# Fitting a minibinder to a DUF6475 domain-containing protein

How do you cover a surface where oily side chains lie next to polar and charged ones? Burying hydrocarbon pays only if the shapes fit, and a polar group that gives up water needs another partner. That is the problem our target, a DUF6475 domain-containing protein, poses for a helical minibinder of 63 residues.

Here is the target: MQTDQLDDFIALLTDVMAYYGKHTSSFMIDVWWGACQKFDYEQVAKAMQHHATDPDRGQFAPKVADIIRVLDGTTTDRAALAWGKVLDVMSRVGAYTDVVFDDPAIHAAVEDLGGWPKVCRTELKELSFLQHRFQEAHRAYTGRGQFDYPRRLAGDRSPDHDYERRGLPLPAPAVVGDQKRAALVYQGGGGTGKSNIHFVSLQVLGNGLLASPVRRLEAA

And here is the starting binder: SDAELAREALEFLLEIGEENGEEDTEAYKSLKKLYDDYIKGKIDDDEEFLEYFKKIVREFKNQ

Modelled complex:
Amino acid sequence: MQTDQLDDFIALLTDVMAYYGKHTSSFMIDVWWGACQKFDYEQVAKAMQHHATDPDRGQFAPKVADIIRVLDGTTTDRAALAWGKVLDVMSRVGAYTDVVFDDPAIHAAVEDLGGWPKVCRTELKELSFLQHRFQEAHRAYTGRGQFDYPRRLAGDRSPDHDYERRGLPLPAPAVVGDQKRAALVYQGGGGTGKSNIHFVSLQVLGNGLLASPVRRLEAA
Amino acid sequence: SDAELAREALEFLLEIGEENGEEDTEAYKSLKKLYDDYIKGKIDDDEEFLEYFKKIVREFKNQ
Repeated sequence: MQTDQLDDFIALLTDVMAYYGKHTSSFMIDVWWGACQKFDYEQVAKAMQHHATDPDRGQFAPKVADIIRVLDGTTTDRAALAWGKVLDVMSRVGAYTDVVFDDPAIHAAVEDLGGWPKVCRTELKELSFLQHRFQEAHRAYTGRGQFDYPRRLAGDRSPDHDYERRGLPLPAPAVVGDQKRAALVYQGGGGTGKSNIHFVSLQVLGNGLLASPVRRLEAA
Repeated sequence: SDAELAREALEFLLEIGEENGEEDTEAYKSLKKLYDDYIKGKIDDDEEFLEYFKKIVREFKNQ
């Protein structure tokens, strides 16, 4: 958001909190503005509306976490970057190799599309449709905050590559993206692990909090 | 209350640090110490808690 949208943001935040019976302090405005400022106003307004209509969480006033997780999950840039990783690896690694990405939502989205071998075998004429389905699924998973996903995306287990049937250990998967993040994805997978790895660091999020132009507006 | 909001924001920041494997950073350690001190009652004054939270977060810009 731009600084000239601060008044609009304060009005939005005040209206949302009043709906839940809460007052808006200058500290609350500082925290919320700092957390939300890097997103577009329209995205923030939609995230607030999405929260209010959520059947589980919408009965409670939004926390900063609730809105940031929606915004983080709905950014087109994040889903587009994730698709770029998948597209690169589809051709470079192929259908017979297990893969681990540095983003657990990639694992969940690929499983929704029918698994890694099927994704790799998508014909060129259908790639734009696959991209759309992938990005939609990726946004949905990142917006949830927690979801089940496989530790690794299994490659094709044809007779020549069926290590389990032959009693052989699985080969090491191809690691895609940041190795440390991919290790966290692998450790957190299997249906009970951590489901979220955020691209935004703790320091970047914390540095945004209380970096506030709100004091200038309140003085006016 | 502002102390309640600060506690919630602090919990969110700690959750992000843990999810990203950032537990070894000075940023995480500072927030974790403040949170633990507040929950254990070592810091039992909401205004004192708020001032420590603001101080830690403002120092993130210097890193």

Every structure and binding outcome here is predicted rather than measured. The starting design, which our model cannot place reliably on the target, is the current lead as we begin.

## Alanine 6 to tyrosine and lysine 54 to methionine

In the variant with alanine 6 to tyrosine and lysine 54 to methionine, predicted recognition is poorer than in the current lead. These positions lie in the binder's first and third helices. Neither design docks convincingly, so contacts cannot tell us why. We keep the starting sequence.

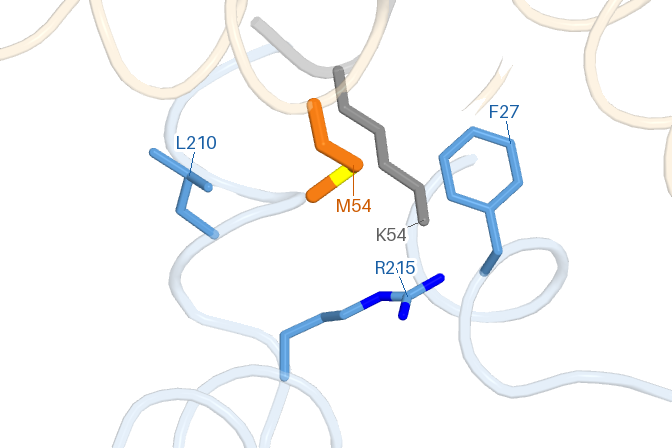
Lysine 54 to methionine, with the old side chain gray, the new one orange, and target Phe27, Leu210 and Arg215 blue. Each close-up shows one of several predicted models, with close polar atoms joined by dashes; a bond that most other predictions lack is treated as absent in the text.

## Leucine 5 to phenylalanine

Our model suggests that leucine 5 to phenylalanine greatly enhances recognition. The binder now takes a definite position, with this first-helix ring against target Phe27, Met28, Val31, Trp32 and Val64. A broad aromatic side chain plausibly fills this hydrophobic patch better than leucine does. We carry it forward.

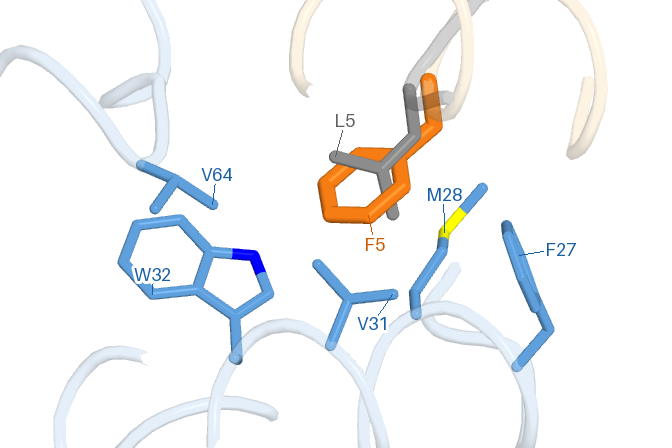
Leucine 5 to phenylalanine, with target Phe27, Met28, Val31, Trp32 and Val64.

## Lysine 61 to glutamate

Lysine 61 to glutamate, compared with the current lead, produces roughly equivalent predicted binding. In the binder's tail, lysine rests against target Asn207, whereas glutamate only grazes that residue and its neighbors. The charge here seems to matter little, and lysine stays.

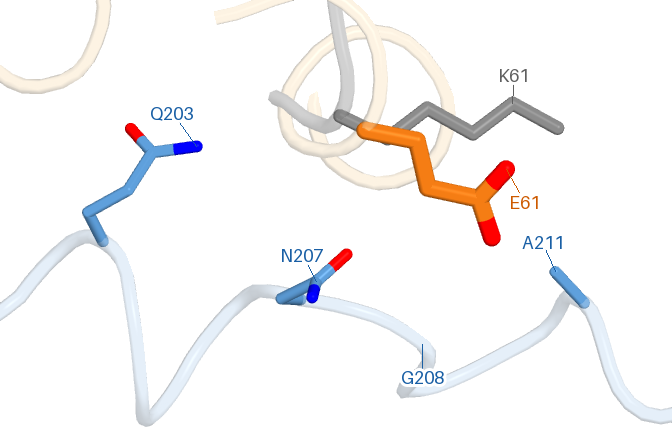
Lysine 61 to glutamate, with target Gln203, Asn207, Gly208 and Ala211.

## Phenylalanine 5 to histidine and phenylalanine 60 to alanine

With phenylalanine 5 to histidine and phenylalanine 60 to alanine, modelled recognition is far poorer. In the current lead, Phe5 covers the hydrophobic patch, while Phe60 touches target Gly206 and makes a backbone hydrogen bond to target Gln203. The variant has no dependable placement. We cannot apportion the blame, and keep neither replacement.

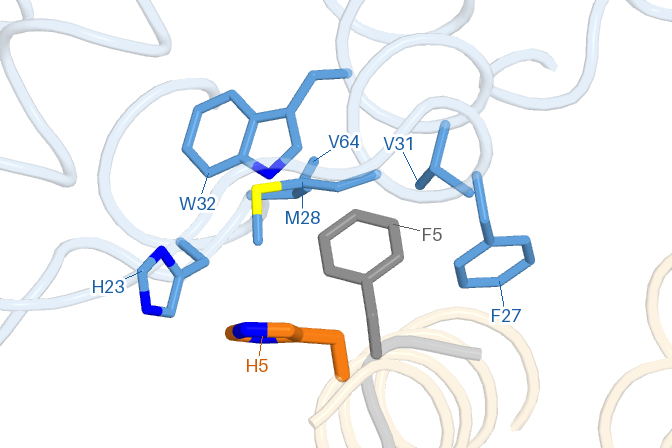
Phenylalanine 5 to histidine, with target Phe27, Met28, Val31 and Trp32.

## Glutamate 15 to leucine

Our model suggests that glutamate 15 to leucine severely hinders recognition. This first-helix glutamate forms a salt bridge with target Arg69; with leucine, no reliable complex emerges. Presumably the arginine needs a polar partner here, so we retain glutamate.

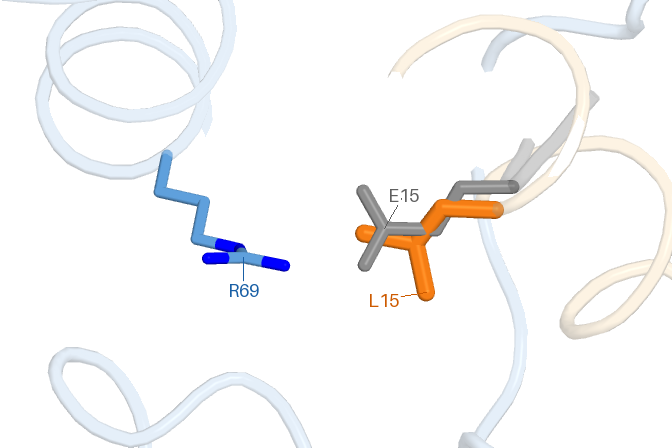
Glutamate 15 to leucine, with target Arg69.

## Alanine 9 to valine

Alanine 9 to valine produces tighter predicted binding than the current lead. One helical turn beyond binder Phe5, alanine scarcely reaches target Val31, while valine nestles against both Val31 and Val64, probably filling a gap. Elsewhere, binder Glu22 meets target Ser201, and binder Lys61 hydrogen-bonds to the backbone of target Ala211. We adopt the valine.

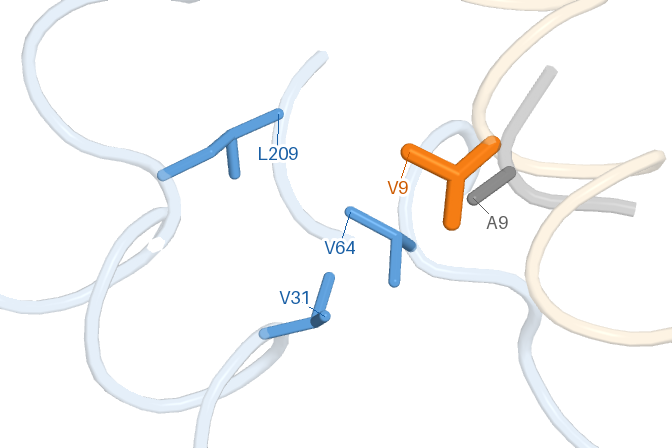
Alanine 9 to valine, with target Val31, Val64 and Leu209.

## Glutamine 63 to isoleucine

In the glutamine 63 to isoleucine variant, computed recognition about equals that of the current lead. Either side chain at the binder's very end merely brushes target Gln203, leaving little to gain or lose. Glutamine remains.

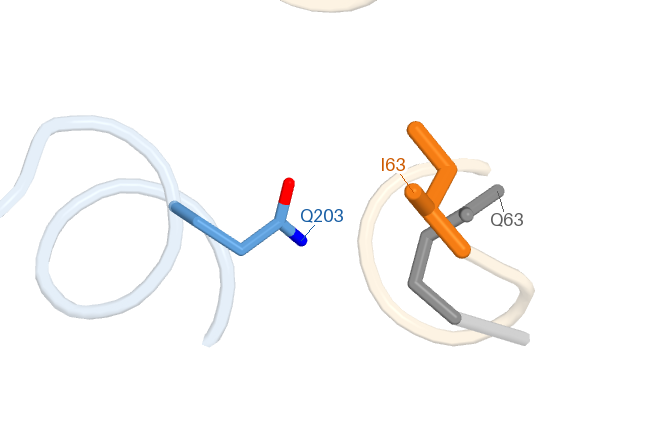
Glutamine 63 to isoleucine, with target Gln203.

## Phenylalanine 5 to leucine and isoleucine 16 to glutamate

The model indicates that phenylalanine 5 to leucine with isoleucine 16 to glutamate greatly hinders recognition. Leucine misses target Trp32 and Val64. Farther along the helix, glutamate trades isoleucine's contacts with target Leu202 and Leu205 for a glancing touch on Ser201. Binder Phe12 and Glu19 also lose target Arg69. Both replacements give up hydrophobic contact, so either may contribute, and we discard them.

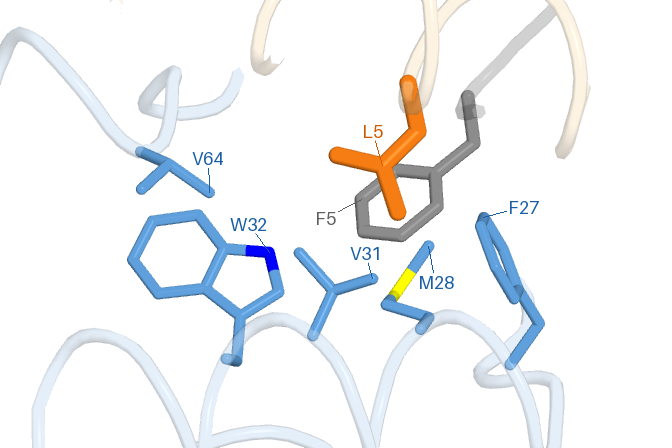
Phenylalanine 5 to leucine, with target Phe27, Met28, Val31, Trp32 and Val64.

## Phenylalanine 12 to methionine

Phenylalanine 12 to methionine produces looser predicted binding. From the middle of the first helix, the ring spans target Ala65, Ile68, Arg69 and Leu205; methionine reaches only Val64 and Ala65. Binder Glu19 also loses its salt bridge to target Arg69. A slender chain apparently cannot cover this surface, so the ring stays.

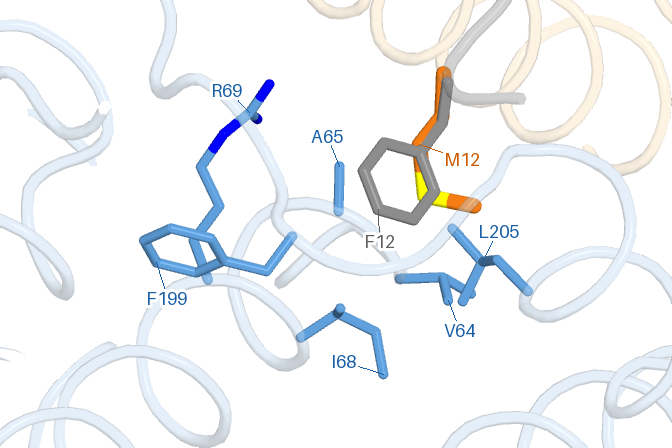
Phenylalanine 12 to methionine, with target Val64, Ala65, Ile68, Arg69 and Leu205.

## Phenylalanine 5 to histidine and lysine 61 to glutamate

With phenylalanine 5 to histidine and lysine 61 to glutamate, predicted recognition is poorer than in the current lead. Histidine holds most of the patch but loses target Val64, and glutamate gives up the hydrogen bond to target Ala211. Since that glutamate alone is neutral in an earlier design, the smaller, more polar ring is the likelier cause. Neither goes forward.

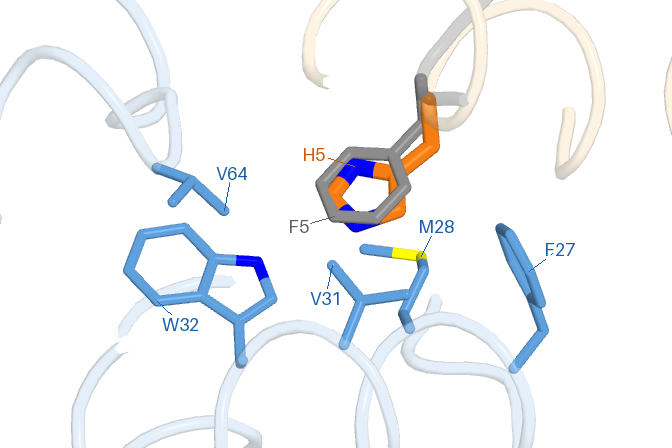
Phenylalanine 5 to histidine, with target Phe27, Met28, Val31, Trp32 and Val64.

## Isoleucine 16 to leucine and phenylalanine 60 to glutamine

Our model suggests that isoleucine 16 to leucine with phenylalanine 60 to glutamine enhances recognition. Leucine keeps target Leu202 and Leu205 and adds Val200 and Ser201. Binder Asn20 now meets target Ser201, and binder Glu22 hydrogen-bonds to the backbone of target Gln203. Meanwhile, binder positions 60 and 61 largely let go. Leucine's different branching may fit better, but neither replacement is tested alone. We keep both.

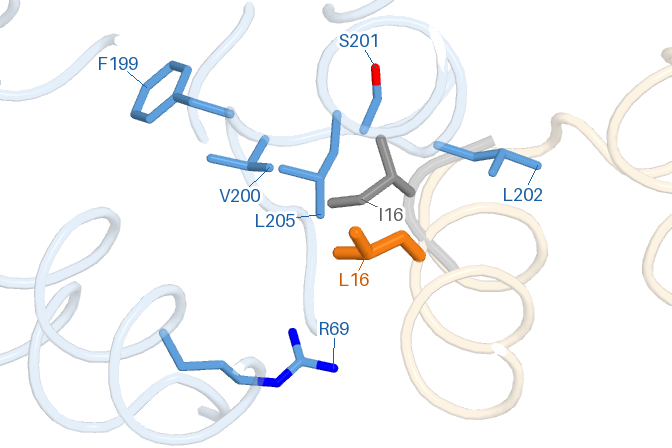
Isoleucine 16 to leucine, with target Val200, Ser201, Leu202 and Leu205.

## Asparagine 20 to aspartate

Asparagine 20 to aspartate, compared with the current lead, produces looser modelled binding. Asparagine, near the end of the first helix, leans on target Ser201; aspartate finds no lasting partner. Binder Phe12 and Leu16 also lose target Leu205. The shapes are so alike that the added charge is the probable cause. We retain asparagine.

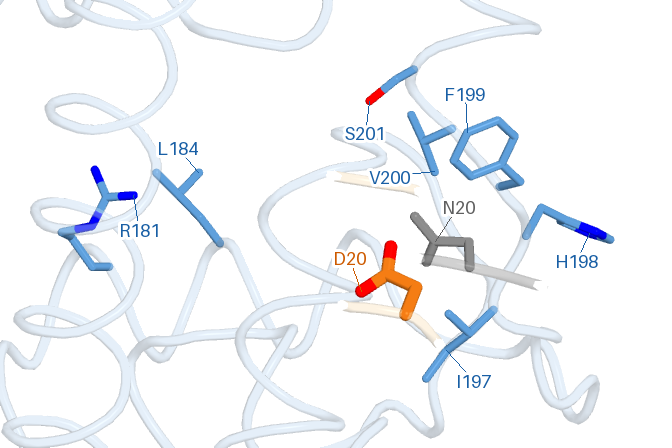
Asparagine 20 to aspartate, with target His198, Phe199, Val200 and Ser201.

## Phenylalanine 5 to lysine and leucine 13 to tyrosine

In the variant with phenylalanine 5 to lysine and leucine 13 to tyrosine, predicted recognition is far poorer. The current lead sets Phe5 on its hydrophobic patch and Leu13 against target Leu202 and Leu205; the variant cannot be placed reliably. Burying a charge could be costly, tyrosine could be too bulky, or both. We drop the pair.

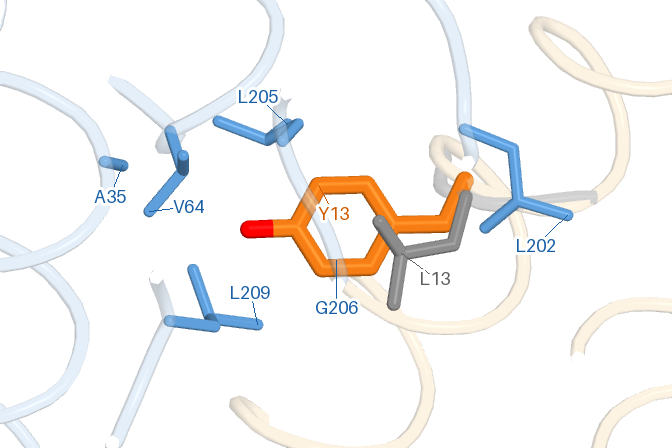
Leucine 13 to tyrosine, with the variant overlaid on the earlier design's pose beside target Leu202, Leu205 and Leu209.

## Phenylalanine 5 to leucine and phenylalanine 12 to leucine

The model indicates that phenylalanine 5 to leucine with phenylalanine 12 to leucine hinders recognition. Binder position 5 loses target Trp32 and Val64, while position 12 exchanges target Arg69 for Val64. New contacts elsewhere, with target His198 and Leu209, apparently do not compensate. Both rings stay.

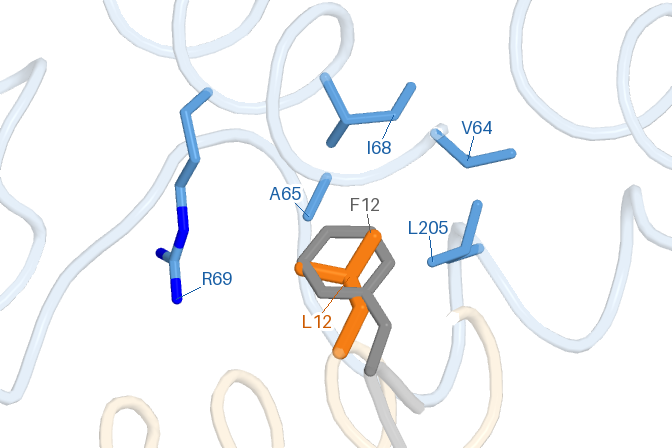
Phenylalanine 12 to leucine, with target Val64, Ala65, Ile68, Arg69 and Leu205.

## Glycine 17 to leucine

Glycine 17 to leucine produces looser predicted binding. This first-helix glycine just skims target Leu202, yet leucine makes no stable contact. Instead the binder shifts, and its Leu16 and Asn20 leave target Ser201. There may be no room for a large side chain, and we keep glycine.

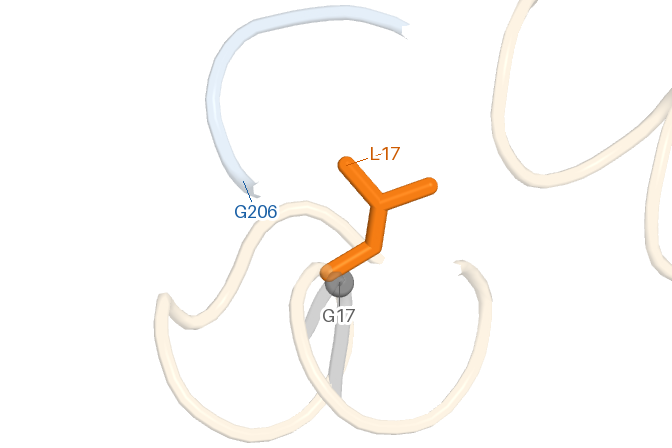
Glycine 17 to leucine, with the old binder overlaid on the new pose beside target Gly206.

## Glutamate 15 to glutamine

In the glutamate 15 to glutamine variant, predicted recognition about equals that of the current lead. The salt bridge with target Arg69 becomes a hydrogen bond. Recalling leucine at this position, we can infer that a polar partner matters more than a full charge. The current lead stands.

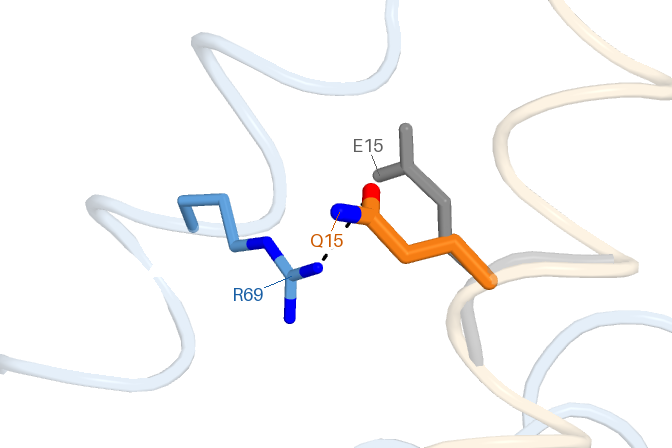
Glutamate 15 to glutamine, with target Arg69.

## What this target asks of a binder

The best design overall carries leucine 5 to phenylalanine, alanine 9 to valine, isoleucine 16 to leucine and phenylalanine 60 to glutamine. It is predicted to bind far better than the start, through a confidently modelled interface.

Here is its sequence: SDAEFAREVLEFLLELGEENGEEDTEAYKSLKKLYDDYIKGKIDDDEEFLEYFKKIVREQKNQ

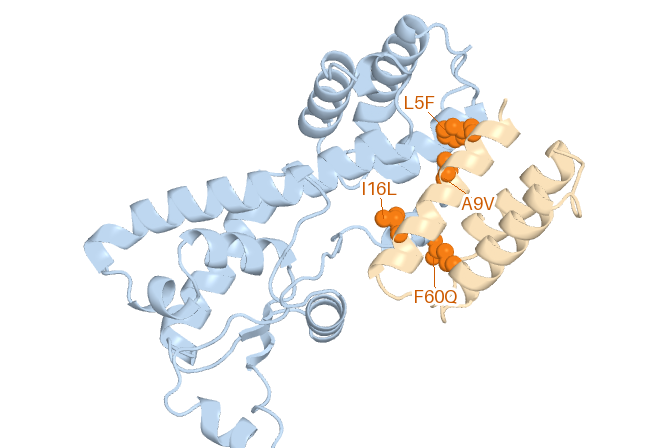
The final complex, with the target pale blue, the binder pale orange, and side chains that differ from the start as orange spheres.

The predictions favor an interface carried by the binder's first helix, with support from the other two. They prefer phenylalanine at position 5, against the target patch around Phe27 and Trp32, and again at 12, across target Ala65, Ile68, Arg69 and Leu205. Between them, valine suits position 9 better than alanine. Leucines at 13 and 16 cover target Leu202 and Leu205, though neither position is varied alone.

Beside this hydrophobic stripe, the predictions favor a hydrogen-bond acceptor at binder position 15 for target Arg69, a neutral amide at 20, and glycine at 17. The binder's tail appears more forgiving. What they advise against is shrinking the aromatic anchors, putting polar or charged groups into the stripe, making position 15 oily, adding bulk at 17, or placing a negative charge at 20.